# Nanobody substitutions against dihydrofolate reductase

The target is dihydrofolate reductase from *Periweissella*.

Target sequence: MIKLIWAEAHNHVIADKGDIPWKLPADQQFFKQLTLNHPIVFGRNTLLSFRGRPLPKRTNIVLSHDTKLEVPAGFTLMHSIEEVMAFAKAQNDDLYVIGGKGIYQSFMPYADELIVTEIDADISGDTQMDAIDLDTWQVVNRVVGTVDEKNIYPHIFKTYQRK

Starting nanobody, numbered sequentially: EVQLVESGGGVVQPGGSLRLSCAASGFTISSFYLHWYRQAAGIERELIASIDRDGITGYVDSVKGRFTISRDNSENTMYLQMNSLRAEDTGLYYCTAERRRRARFEQDPPDYWGQGTLVTVSS

All structures and binding effects here are computed predictions, not measurements.

## 1. Position 98

Aspartate in place of the binder's Glu98 brings a large predicted loss in binding. Glu98, in CDR3, lies against target Lys23 and forms a salt bridge with it. Aspartate keeps the charge but may be too short to reach. The starting design remains the baseline.

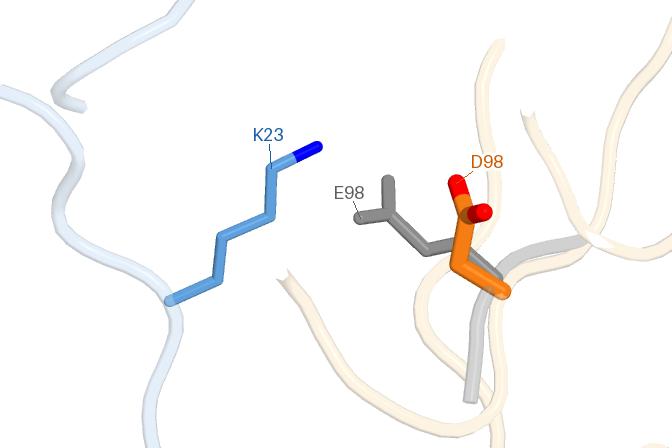
Aspartate (orange) in place of Glu98 (gray), overlaid on the baseline pose, with target Lys23 (blue). In every panel, a dashed line is a polar contact in that particular model; the text counts only contacts that most of the models share.

## 2. Positions 52 and 102

My read on leucine in place of Asp52 plus aspartate in place of Arg102 is a loss in predicted affinity. Asp52, in CDR2, hydrogen-bonds to target Tyr153, while Arg102, in CDR3, pairs with target Asp19. Neither replacement can keep those bonds, so either could be responsible.

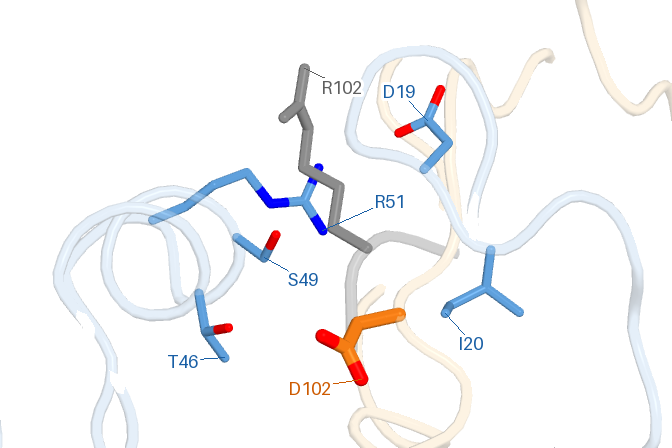
Aspartate in place of Arg102, with target Asp19, Ser49 and Arg51.

## 3. Position 98

All told, the mutant with alanine in place of Glu98 is predicted to bind far more weakly. Alanine cannot form the salt bridge to target Lys23. Together with the aspartate result, this suggests that both charge and reach matter.

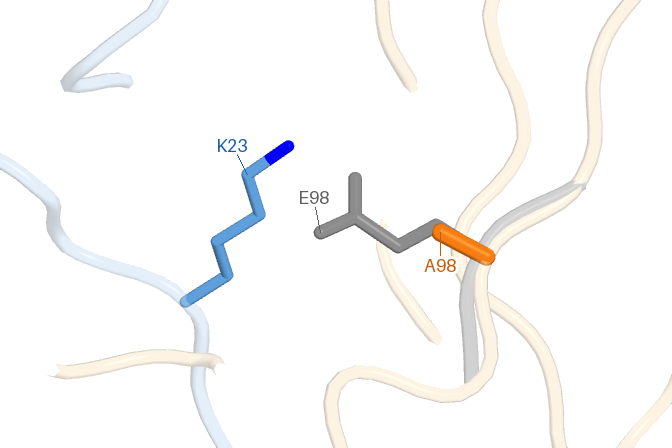
Alanine in place of Glu98, overlaid on the baseline pose, with target Lys23.

## 4. Position 52

What leucine in place of Asp52 does on its own is reduce predicted binding. Leucine is similarly branched but cannot hydrogen-bond to target Tyr153. This substitution could account for the loss in mutant 2, leaving the effect of Asp102 unresolved.

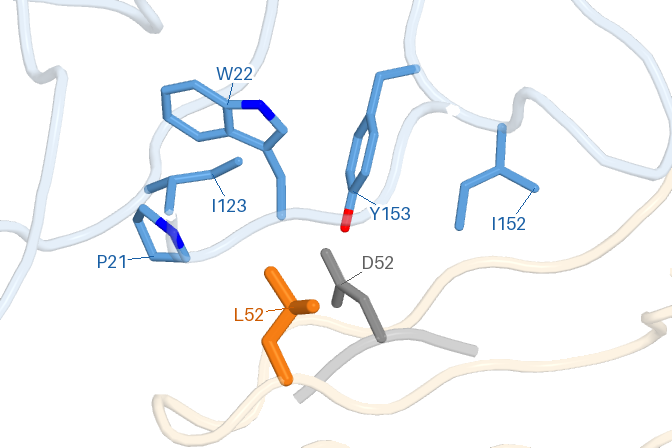
Leucine in place of Asp52, with target Pro21, Ile152 and Tyr153.

## 5. Position 52

For serine in place of Asp52, the computed consequence is a loss in binding. The mutant cannot be placed reliably on the target, but polarity alone seems insufficient. A carboxylate is probably the better partner for the hydroxyl of target Tyr153.

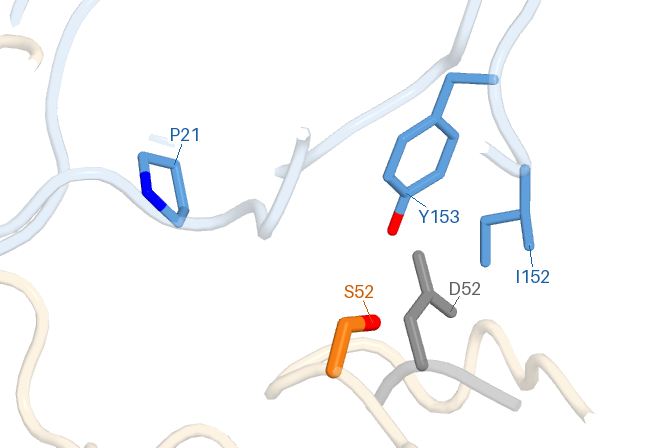
Serine in place of Asp52, with target Pro21, Ile152 and Tyr153.

## 6. Position 105

I read isoleucine in place of Phe105 as a loss in expected affinity. The CDR3 phenylalanine rests against target Leu55. Isoleucine is also hydrophobic, but its shorter, branched side chain may cover that surface less well.

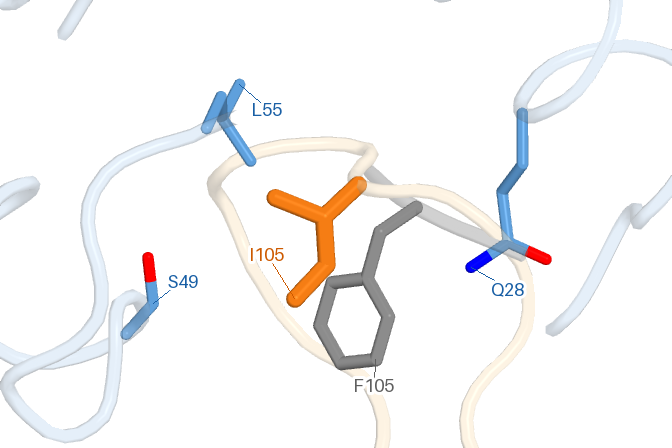
Isoleucine in place of Phe105, with target Gln28, Ser49 and Leu55.

## 7. Positions 102 and 107

Overall, the mutant with lysine in place of Arg102 and valine in place of Gln107 is modelled to bind more weakly. Arg102 engages target Asp19 and Ser49, whereas Gln107, also in CDR3, only grazes target Pro25 and Gln28. That makes the lysine a suspect, although the two effects cannot be separated.

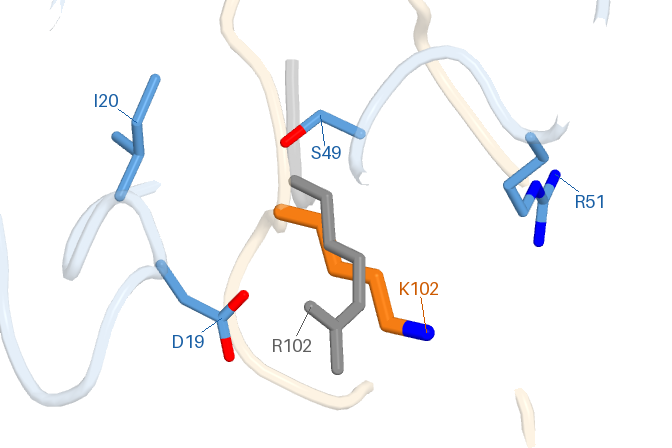
Lysine in place of Arg102, with target Asp19, Ser49 and Arg51.

## 8. Position 104

Put simply, lysine in place of Arg104 sharply reduces predicted binding. This CDR3 arginine nestles against target Trp6, Ile20 and Phe31 and forms a salt bridge with target Asp27. Lysine retains the charge but lacks the flat guanidinium group that probably serves both roles.

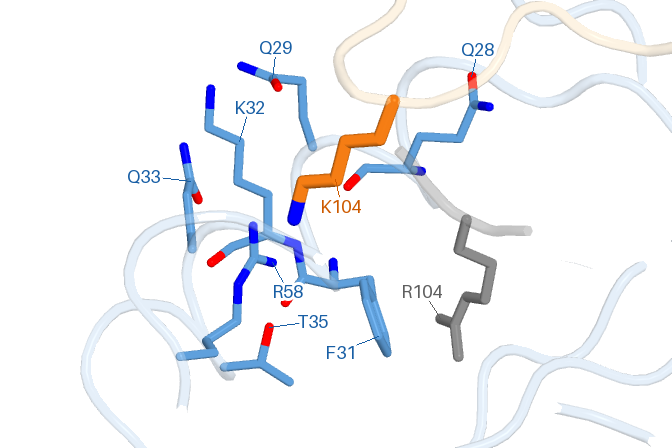
Lysine in place of Arg104, overlaid on the baseline pose, with target Gln28, Phe31 and Lys32.

## 9. Positions 100 and 111

Proline in place of Arg100 with glutamate in place of Asp111, both in CDR3, brings a large predicted gain. Arg100 touches target Asp19 and forms a salt bridge and a hydrogen bond with target Asp16. Proline keeps only the Asp19 contact. Glu111 brushes target Lys23, whereas Asp111 has no steady partner.

Elsewhere, binder Arg53, Asp54 and Arg104 gain contacts with target Pro21, Ser124 and Ile5, respectively. Binder Tyr33 loses its hydrogen bond to target Lys23, and binder Ile56 leaves target Ile152. Proline may stiffen the loop in a favorable shape, but neither substitution can take sole credit. Both enter the baseline.

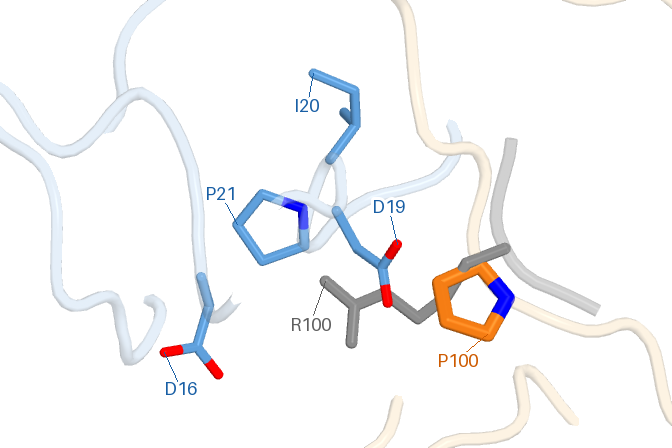
Proline in place of Arg100, with target Asp16, Asp19 and Pro21.

## 10. Position 105

My read on methionine in place of Phe105 is a large loss in predicted affinity. In the new baseline, the ring contacts target Phe31, Thr46, Ser49, Phe50, Leu55 and Ile98. Methionine retains only Phe50 and Leu55, suggesting a poorly filled pocket. Its backbone gains a hydrogen bond to target Gln28, but binder Arg104 and Glu106 lose theirs, and Glu106 loses a salt bridge to target Arg51.

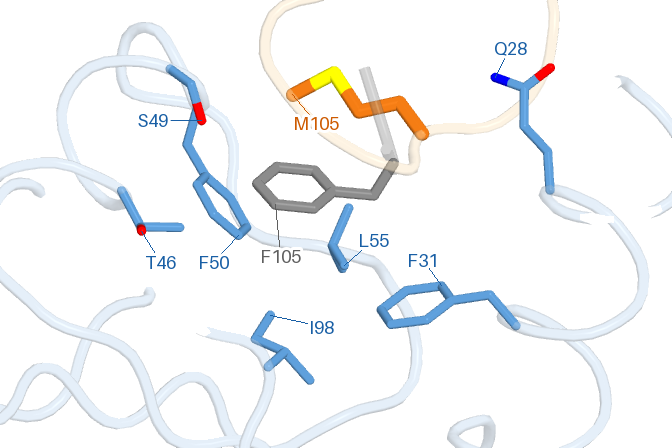
Methionine in place of Phe105, with target Phe31, Phe50, Leu55 and Ile98.

## 11. Positions 100 and 102

All told, the mutant with glutamate in place of both Pro100 and Arg102 is expected to bind far more weakly. Pro100 touches target Asp19, and Arg102 sits near the like-charged target Arg51. No dependable pose emerges, but losing proline's rigidity and putting an acid beside Asp19 may outweigh any relief of repulsion.

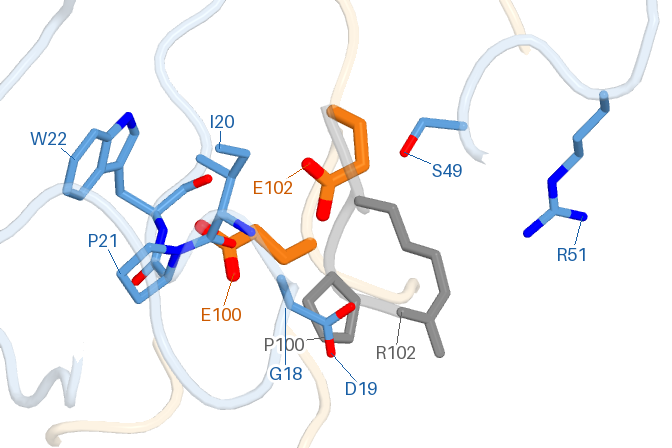
Glutamates in place of Pro100 and Arg102, overlaid on the baseline pose, with target Asp19, Ser49 and Arg51.

## 12. Position 52

What leucine in place of Asp52 does to the current baseline is greatly reduce predicted binding. Asp52 still hydrogen-bonds to target Tyr153, so this polar contact appears important with either version of CDR3.

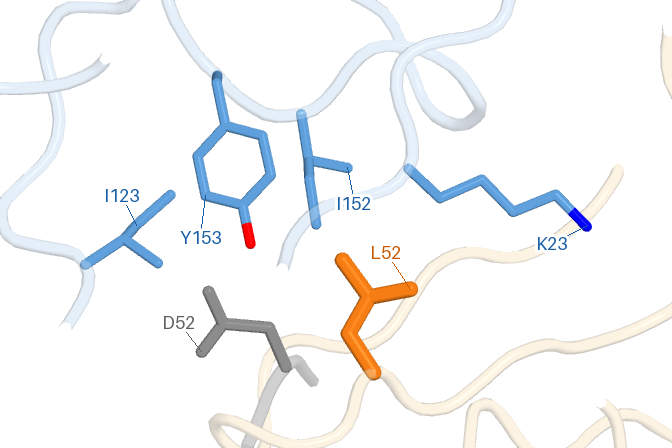
Leucine in place of Asp52, with target Lys23, Ile152 and Tyr153.

## 13. Position 100

For tryptophan in place of Pro100, the modelled consequence is a large loss in binding. The mutant's placement is uncertain. A bulky indole may fit poorly beside target Asp19, or the loop may depend on proline's restricted backbone.

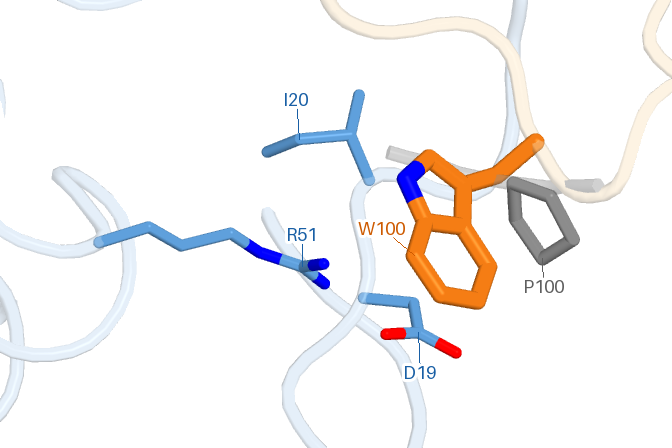
Tryptophan in place of Pro100, overlaid on the baseline pose, with target Asp19, Ile20 and Arg51.

## 14. Position 102

I read serine in place of Arg102 as a large loss in computed affinity. Serine removes the like-charge pairing with target Arg51 and only skims target Ile20, Lys23 and Gln28. Binder Tyr33 and Asp52 gain contacts, but binder Arg53 loses its hold on target Asp16, Pro21 and Ser124. Arg102's own contacts do not explain the loss, so it may help position the binder as a whole.

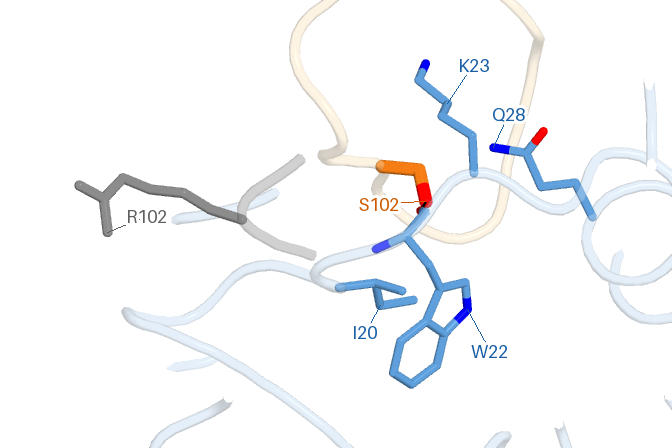
Serine in place of Arg102, with the baseline overlaid on the mutant's pose beside target Ile20, Lys23 and Gln28.

## 15. Position 104

Overall, the mutant with lysine in place of Arg104 is predicted to bind far more weakly than the current baseline. Arginine here contacts target Ile5, Trp6 and Phe31, pairs with target Asp27, and hydrogen-bonds to target Gln28 and Thr117. Lysine keeps only Phe31, and binder Glu106 loses its bonds to target Gln28 and Arg51. Again, charge alone seems insufficient.

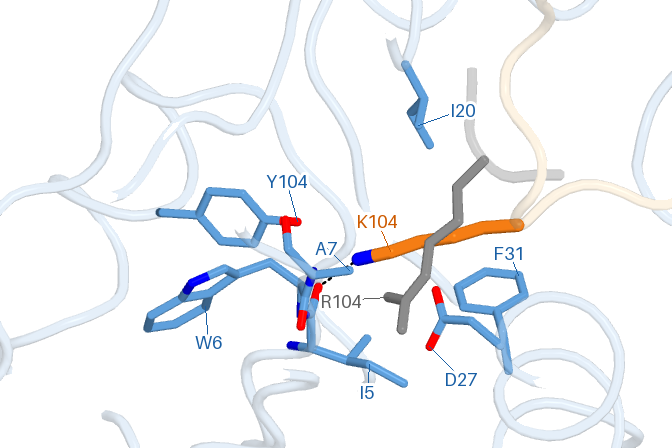
Lysine in place of Arg104, with target Ile5, Trp6, Asp27 and Phe31.

## 16. Positions 50 and 59

Basically, aspartate in place of both Ser50 and Tyr59 sharply reduces expected binding. Both CDR2 residues lightly touch target Glu149, and Ser50 also grazes target Ile152. The added acids may repel Glu149, though their separate effects are unknown.

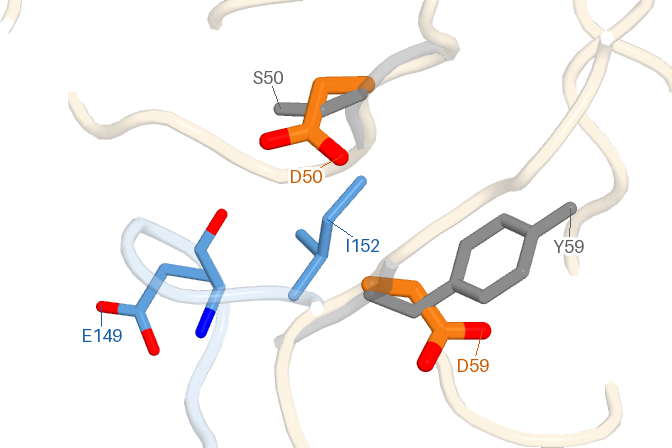
Aspartates in place of Ser50 and Tyr59, overlaid on the baseline pose, with target Glu149 and Ile152.

## 17. Position 105

Tryptophan in place of Phe105 brings a predicted gain in binding. The indole keeps contact with target Phe31, Phe50, Leu55 and Ile98, though not Thr46 or Ser49, and binder Arg102 now rests against target Arg51. Given the isoleucine and methionine results, this pocket seems to prefer a broad aromatic surface. Trp105 joins the baseline.

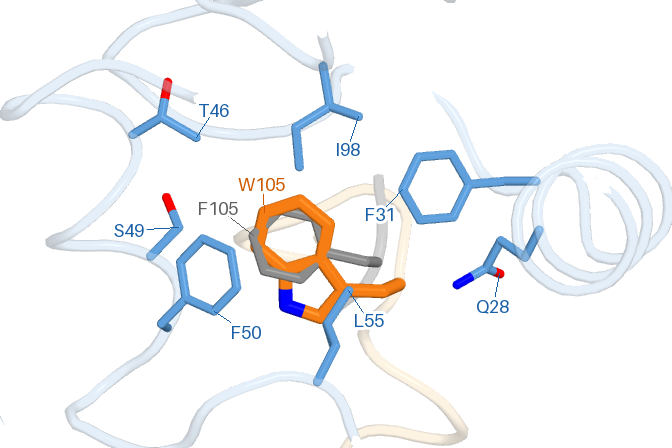
Tryptophan in place of Phe105, with target Phe31, Phe50, Leu55 and Ile98.

## 18. Position 33

My read on phenylalanine in place of Tyr33 is a gain in predicted affinity. This CDR1 tyrosine lies against target Trp22 and Lys23 and hydrogen-bonds to the target backbone at Pro21 and Trp22. Phenylalanine gives up those bonds and packs against all three residues, while binder Arg101 loses its packing against Lys23. Perhaps the hydroxyl's bonds do not repay the cost of removing it from water. Phe33 is kept.

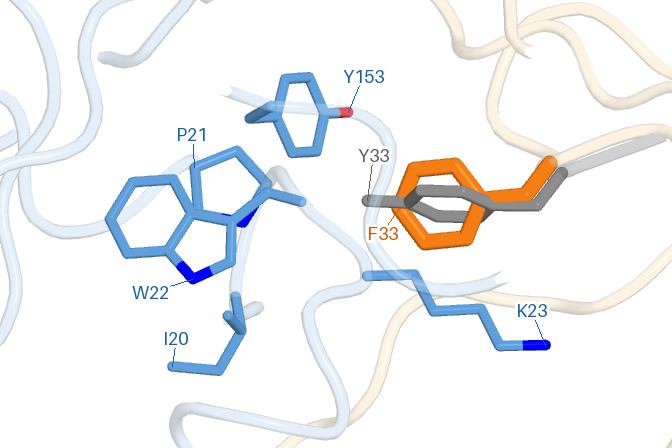
Phenylalanine in place of Tyr33, with target Pro21, Trp22 and Lys23.

## The resulting design

The best design overall carries Phe33, Pro100, Trp105 and Glu111, and is predicted to bind far better than the start.

Final sequence: EVQLVESGGGVVQPGGSLRLSCAASGFTISSFFLHWYRQAAGIERELIASIDRDGITGYVDSVKGRFTISRDNSENTMYLQMNSLRAEDTGLYYCTAERPRRARWEQDPPEYWGQGTLVTVSS

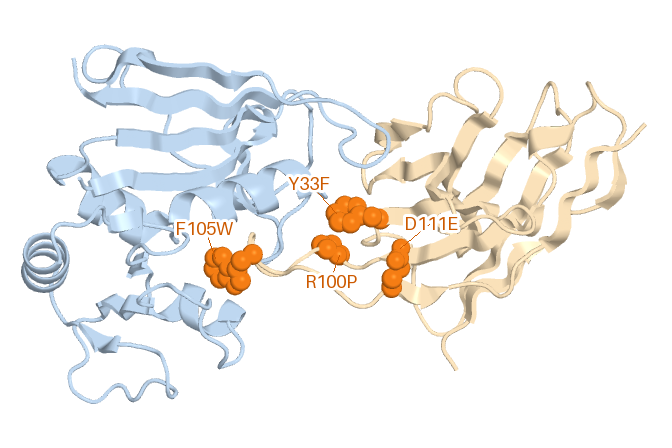
The final complex, with the target pale blue, the binder pale orange and side chains that differ from the start as orange spheres.

## What the target wants from a binder

The predictions favor an interface centered on CDR3. Binder Arg104 pairs with target Asp27 beside target Trp6 and Phe31, while a large aromatic at 105, preferably tryptophan, meets target Phe31, Phe50, Leu55 and Ile98. Position 98 appears to need glutamate's reach to target Lys23. Proline is favored at 100, although its gain is seen only alongside Glu111, and arginine is favored at 102 despite the nearby target Arg51.

Outside CDR3, the predictions favor a plain aromatic ring at 33 against target residues 21 to 23, and aspartate at 52 to bond with target Tyr153. They disfavor nonaromatic side chains at 105, tryptophan at 100, and paired acids at 50 and 59 or at 100 and 102. They also warn against assuming that the same charge will do the same job: aspartate at 98 and lysine at 104 both bring large predicted losses.